Client: The target is thiamine diphosphokinase from an actinomycete, possibly just one domain of it; the enzyme makes the active form of vitamin B1. Its sequence is MDPQRDAVEGSPSRPATVLVLAGGEATHPDVVLPTADLVVAADSGAEVARRLGLRVDVLVGDLDSVGAETLAALREGGAEVVRHHRDKDATDLELALDLATAGDPDHLVLVGGHGGRLDHALATPGALATVARPGRRVEAWLGRASVQATRDVVRVDGRPGELVSLLPWAGAARGVTTEGLRWALDDFTLDPGSTRGVSNEVARAPARVALSEGTLLVVRPHALDPAADVRPPVPDRPAPGARS
The binder is a 94-residue minibinder, and it starts as DDDEEDEEIRRMRRAIRQGLFGLIVIIIYLRKKGHFTEETFRFLMKKLQKINEKFEETEDDDDDDEEKLKKILEKVKELAEDIKEKYEESKKKQ

This is the structural model for those sequences.
């Protein structure tokens, strides 16, 4: 029985946009976030919320890892605190994402999980991929990078010349078709381990990336960098991975 | 049969967690939309927190207890009905 589904189907709208704040290395201060219907923090993501001046609606995680002063401040700011042990079968990030998706939002934005460590850089995109579904915008700001996860279609903002990489997750991404990228793909299959999608460029913004099967990560590693990730056009530069 | 019982316990735990998380989201969201007074919100959240505390206690129990989990799931369903009732009362006042 899905109590939330019953309540939503019968009457009230559900939160459309949910913001998830997770811990890790510092979040870049220039990030611009959408107005969210619900703000969820996981454990040390409370610090990210404070740095960004965001109110938190709910904090989930192990209260032992959050200082008493921080907890009191969050409660005084209106946050609900839900103690939930991490030592079962889920990480703090997975638990926060489970909470954030419980309302079936159409737009999920993660901030945090900065990739100063390789294990964080690998784990966070995978968690995003697990909550992707057709019709849901799933995106994250990981340091200065933007990561989007999709099973159908995603709009890619960015500036002409900006680096963008298309990475299949957990299998091949089939039927990949792009608009607005310098090296277009048309009904193309990106196999696991292929670098064919790496180091593409935005040619016309907004760009669009669609697929018919699988899960695709769309990464703009320099999304918050100043003009340094705007490249002058390089005529005749071969498409990434074109030799295969 | 131990593997089958363990899988049943895991499935029940997932259902309870998903139910609790769904109720947290809807209670908070309905309050933000103006459908719940602060008094109603606190009443519902207090019930939810008690259910969550009982659920968390089962994670420390060496004995898997399907009957305890069934009772907790029943309380999740009861809270879902309480939320529906409070929401419908709120609509009648508008």
Where do the two meet?

Consultant: Mostly along helix 1 of the binder. F21, I24, V25 and I28 face a greasy patch on the target built from L38, V58, V82 and L99, with D98 and H84 near F21. Y29 lies against the target's loop S13 to P15, and K32 pairs with the target's D57. Helix 2 runs along the strand E80 to R83 and reaches H84 and H85, while helix 3 touches the target's first dozen residues at the edge. One caution covers all of this: the structures, and every effect on binding I describe, are outputs of a prediction model, and none has been measured at the bench.

Client: Start with Q49L on helix 2. What does Q49 do in the parent?

Consultant: Its side chain hydrogen-bonds to the backbone of the target's V81. The replacement is predicted to leave binding about level, so the parent keeps Q49. L49 gives up that hydrogen bond and rests against the side chain of V82 instead. Probably one kind of contact makes up for the other, polar for greasy.

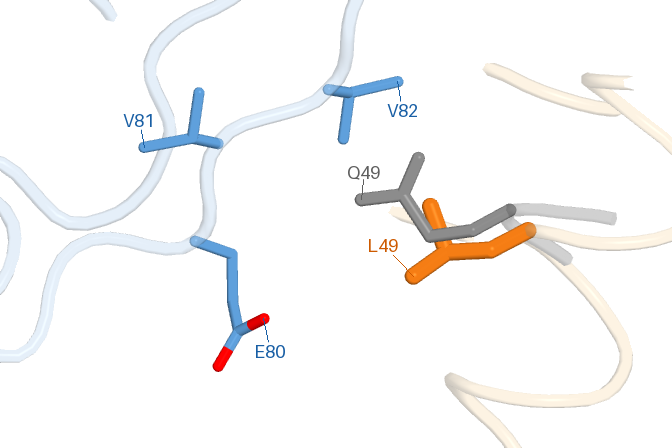
Q49L in close-up, with the old side chain in gray, the new one in orange and the target's E80, V81 and V82 in blue. The close-ups each come from a single predicted structure, whose polar contacts are dashed; a bond that most other predictions lack is treated as absent in the text.

Client: The next step is I28D, in the middle of helix 1. What surrounds I28?

Consultant: The target's L38, D57, V58 and E80, so a mix of greasy and acidic neighbors. I28D is expected to hurt binding badly, and it is dropped. The model finds no placement for the variant that it trusts, so there are no new contacts to read. A likely reason is charge: aspartate brings a negative group to a spot lined by greasy side chains and by two target acids.

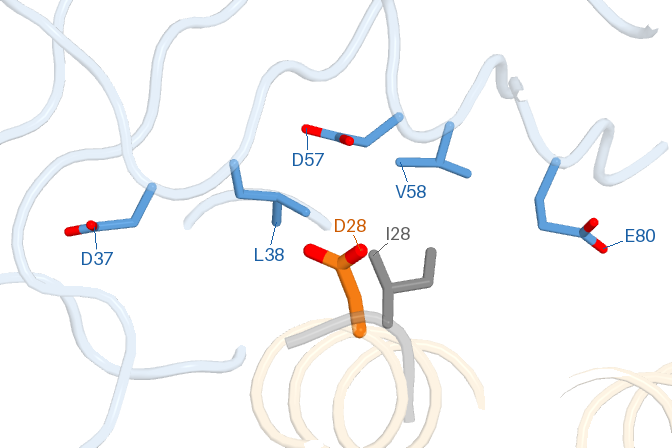
I28D laid onto the earlier design's pose, near the target's D37, L38, D57, V58 and E80.

Client: Then K32Y, one turn further along the same helix. What is lost if K32 goes?

Consultant: K32 forms a salt bridge with the target's D57 and hydrogen-bonds to the backbone of D37. Without it, the design is predicted to be a far weaker binder, and the parent stands. Again the model settles on no reliable pose. Tyrosine is large enough to fill space but carries no positive charge to answer D57, which may be what matters here.

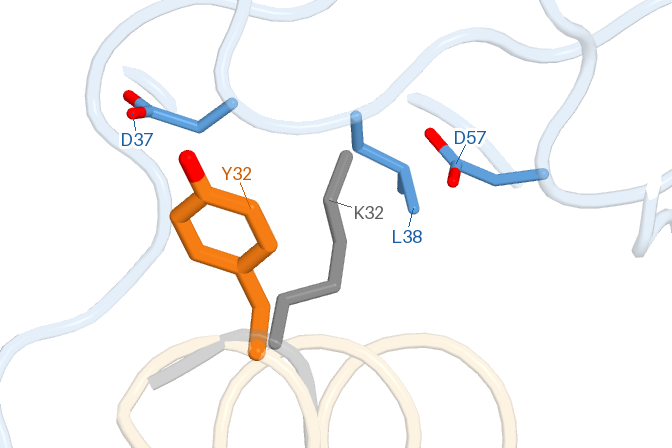
K32Y laid onto the earlier design's pose, beside the target's D37, L38 and D57.

Client: What about R17Q, nearer the start of helix 1?

Consultant: In the parent, R17 only grazes the target's H84 and L95. The replacement is expected to make little difference, and R17 stays. Q17 does form a hydrogen bond with H84, but helix 2 loses some of its hold in the same model: Q49 and N52 no longer bond to the target's backbone, and F55 leaves H84. The gain and the losses may offset each other.

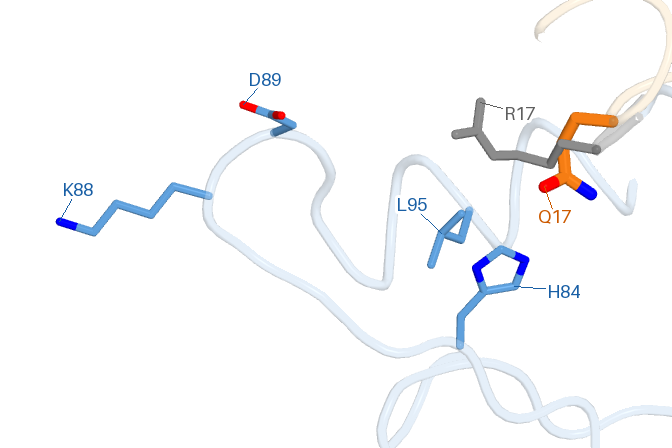
R17Q in close-up, with the target's H84, K88, D89 and L95.

Client: I24A trims a side chain on the greasy face of helix 1. What does I24 touch?

Consultant: V58 and V82, both on the target's strands. The smaller residue is expected to hurt binding, plainly though less severely than I28D or K32Y, and it is not kept. A24 has no lasting contact with the target, and the same three helix 2 contacts, from Q49, N52 and F55, disappear as well. Alanine is probably too small to fill the space that isoleucine occupies.

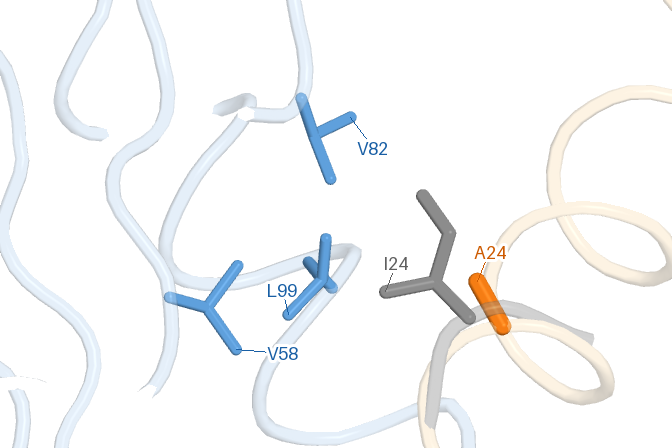
I24A in close-up, with the target's V58, V82 and L99.

Client: E56R reverses a charge on helix 2. What is E56 doing?

Consultant: It hydrogen-bonds to the target's H84 and H85, including the backbone of H85, and lies against H84. Despite all those bonds, swapping it is predicted to leave binding much as it was, and E56 remains for now. R56 turns to the target's R83, while the neighboring E59 moves onto H85. Two like charges side by side are unlikely to be helpful, so the new contact with R83 may be worth little.

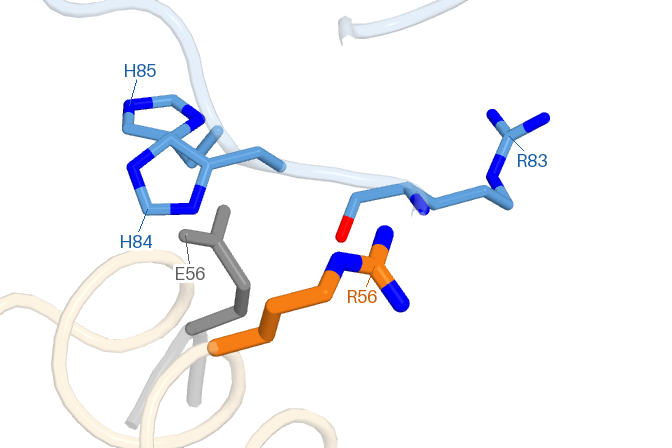
E56R in close-up, with the target's R83, H84 and H85.

Client: The same position again, now as E56L. That gives up the hydrogen bonds and the charge together. How does it fare?

Consultant: This replacement is predicted to strengthen binding, and L56 is carried forward into the new parent. The leucine lies against R83, H84 and H85 at once. E59 also no longer sits close to the target's D87, a pairing of like charges. A greasy side chain that covers all three residues seems to suit this spot better than either charged one, though the relief at E59 could contribute.

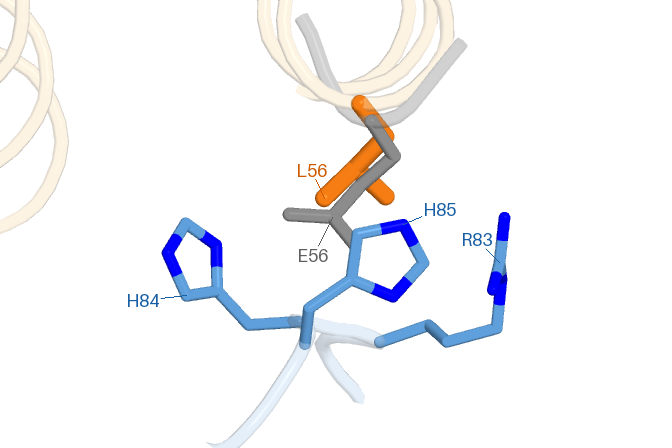
E56L in close-up, with the target's R83, H84 and H85.

Client: With L56 in place, the next step is I24L, which keeps the size and changes the shape. What does I24 touch in this parent?

Consultant: V82 and L99 on the target. Leucine is expected to be a weaker choice here, by a clear margin, so I24 stays. L24 touches V58 and V82 but lets go of L99, and I28 loses its contact with L38. Isoleucine and leucine are equally greasy, so the difference is more likely one of shape, with the leucine fitting the patch less well.

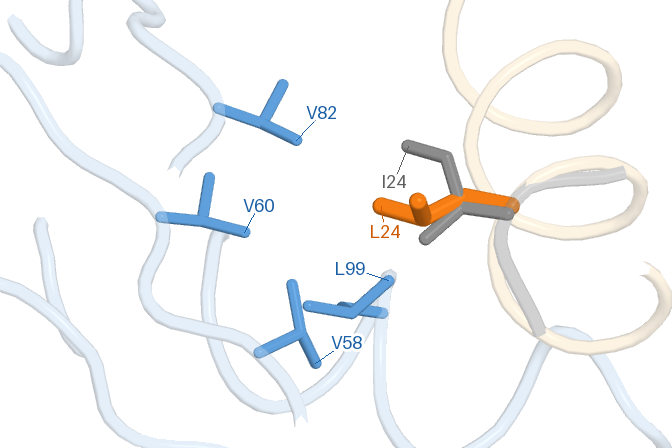
I24L in close-up, with the target's V58, V60, V82 and L99.

Client: Back to position 17 with R17K, which keeps the positive charge.

Consultant: R17 now hydrogen-bonds to the target's H84 and lies against it. The lysine is predicted to bind about as well as the arginine, and the parent is unchanged. K17 still touches H84 and adds a salt bridge with D98. That bridge brings no predicted gain, perhaps because it replaces the hydrogen bond to H84 instead of adding to it.

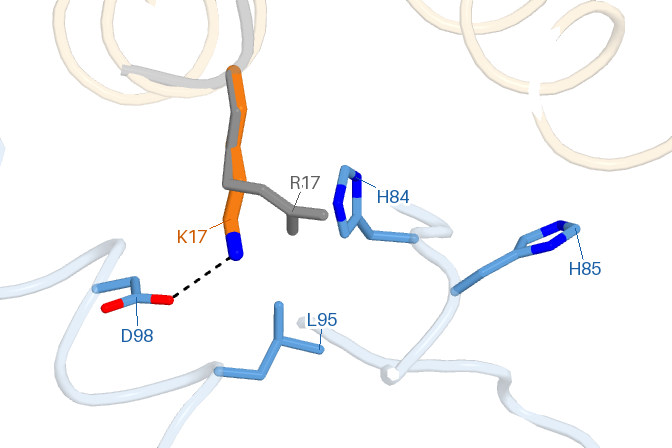
R17K in close-up, with the target's H84, H85, L95 and D98.

Client: F41M, then, on helix 2. What does the phenylalanine contribute?

Consultant: It leans on the target's E80 and nothing else. Replacing it is expected neither to help nor to hurt, and F41 is retained. M41 only brushes E80. An acidic side chain offers little to a greasy partner, which would explain why loosening this contact costs so little.

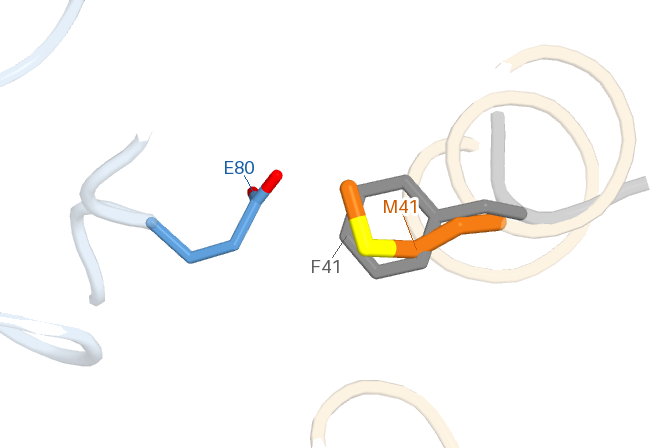
F41M in close-up, with the target's E80.

Client: I26F puts a bulky ring on helix 1. Is I26 at the interface at all?

Consultant: Just at its margin, where it skims the target's S13. The two versions are predicted to be on a par, so I26 stays. F26 skims S13 in the same way, and the extra size gains no new contact. This position appears to point largely away from the target.

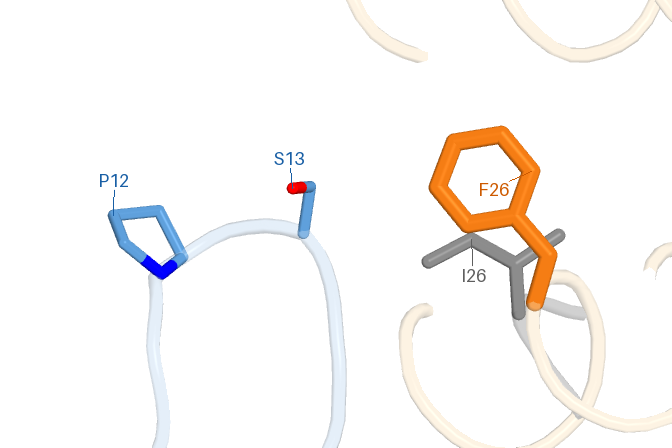
I26F in close-up, with the target's P12 and S13.

Client: Over on helix 3, the step is Y87K. What does Y87 hold on to?

Consultant: Very little: it has a light touch on the target's P12. Binding is predicted to stay about where it was, and Y87 is kept. K87 makes no lasting contact. Since the tyrosine had so little to lose, a neutral result is unsurprising.

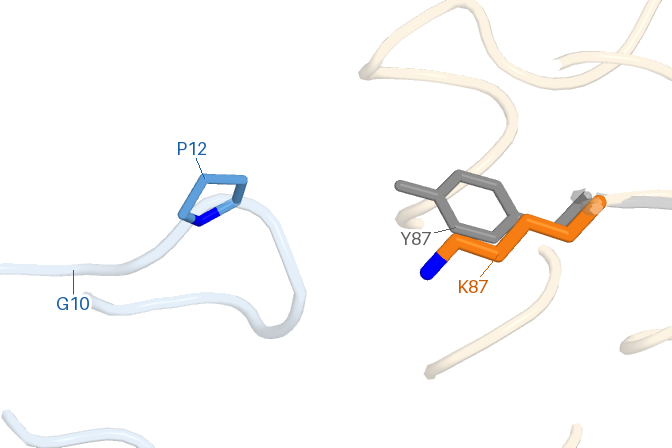
Y87K in close-up, with the target's G10 and P12.

Client: V25I adds a single carbon on the greasy face of helix 1. Where does V25 sit?

Consultant: Between the target's P15 and L38. The larger side chain is not expected to change binding noticeably, and V25 holds its place. I25 keeps both contacts and reaches L99 too, but I24 then lets go of L99 and I28 of L38. The added bulk seems to shift contacts between neighbors without adding to the total benefit.

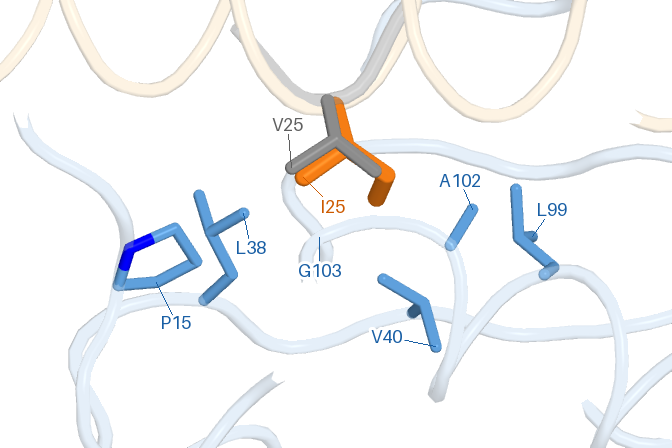
V25I in close-up, with the target's P15, L38, V40, L99, A102 and G103.

Client: G22K replaces the smallest residue with a long, charged one. What is near G22?

Consultant: The target's A102, which it scarcely meets. Lysine here is expected to make a stronger binder, and K22 joins L56 in the new parent. The contacts don't explain why, because K22 meets A102 just as lightly as the glycine did. One possibility is that lysine suits a helix better than flexible glycine does, but nothing at the interface confirms that.

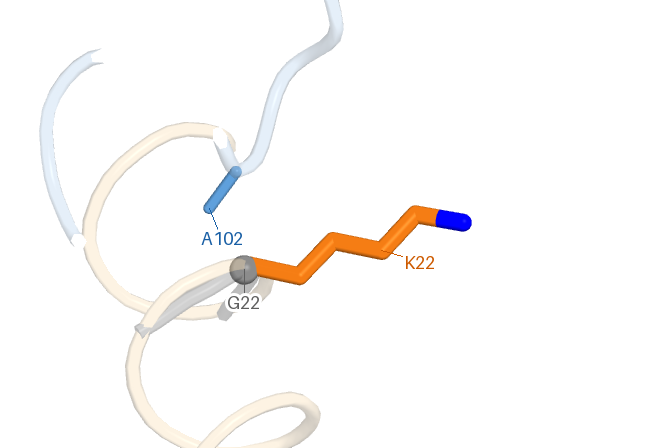
G22K in close-up, with the target's A102.

Client: Position 87 returns with Y87F. Does the tyrosine do more in this parent?

Consultant: Less, if anything; it has no lasting contact with the target. The phenylalanine is predicted to perform about equally, so Y87 remains. F87 does settle against G10 and S11, while V25 loses touch with L99. With lysine and phenylalanine both neutral here, helix 3 seems to matter little at this position.

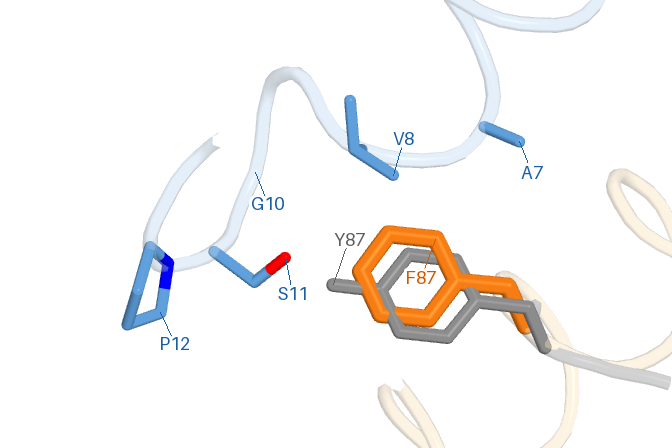
Y87F in close-up, with the target's A7, V8, G10, S11 and P12.

Client: K84E is close by and flips a charge. Does K84 touch the target?

Consultant: Not steadily in the current parent. The flip is predicted to have no real effect, and K84 is left alone. E84 finds no steady partner either, although Y87 comes to rest on P12. A charge with no partner on the target has little to gain or lose by changing sign.

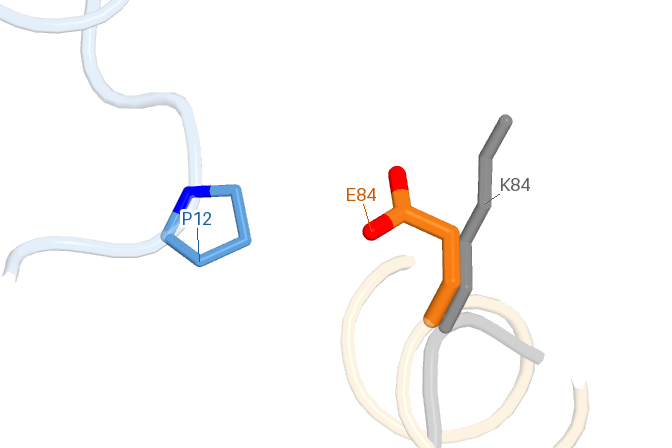
K84E in close-up, with the target's P12.

Client: Y29W swaps one aromatic for a larger one. What does Y29 do?

Consultant: It lies against S13, R14, P15 and D37 and hydrogen-bonds to the backbone of R14. Tryptophan is expected to bind about as well, no better, and Y29 stays. W29 covers the same four residues and moves its hydrogen bonding to S13. Nearby, I24 gains V58, but V25 loses L99, I28 loses L38 and K32 loses its packing against D57. Those losses may cancel what the bigger ring offers.

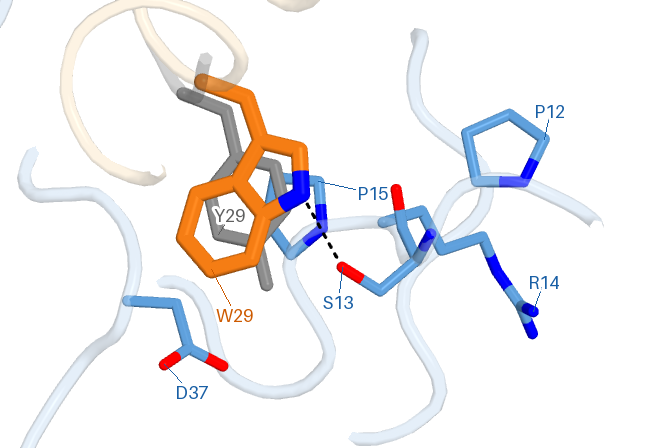
Y29W in close-up, with the target's P12, S13, R14, P15 and D37.

Client: Which design is best overall, then?

Consultant: The parent carrying G22K/E56L, which is predicted to bind better than the starting design. Its sequence is DDDEEDEEIRRMRRAIRQGLFKLIVIIIYLRKKGHFTEETFRFLMKKLQKINEKFLETEDDDDDDEEKLKKILEKVKELAEDIKEKYEESKKKQ

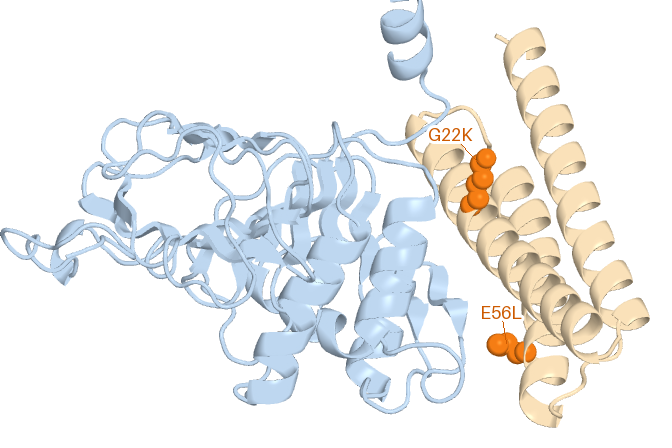
The whole complex, with the target in pale blue, the binder in pale orange and the side chains at positions 22 and 56 as orange spheres.

Client: What does this target want from a binder?

Consultant: The predictions favor a greasy stripe on helix 1 set against L38, V58, V82 and L99. At 24, isoleucine is preferred to both leucine and alanine, so size and shape both seem to count. Position 25 accepts valine or isoleucine. Position 28 should stay greasy, and an acid there is to be avoided.

Around that stripe, the target is acidic. K32 pairs with D57, and losing its charge to tyrosine is predicted to be very costly. R17 faces H84 and D98, but arginine, lysine and glutamine come out alike, so that position is forgiving. At 29, a large aromatic suits the S13 to P15 loop, whether tyrosine or tryptophan.

On helix 2, position 56 favors leucine over R83, H84 and H85; glutamate's hydrogen bonds look less valuable there, and arginine was no better than glutamate. Position 49 takes glutamine or leucine equally well. F21, R42, M45 and N52 also contact the target, but no replacement has tested them.

Positions 26, 41, 84 and 87 look like poor places to seek gains, judging by the replacements tried. Lysine at 22 is favored over glycine for reasons the contacts don't show, so it is a result to keep, not yet a rule to apply elsewhere.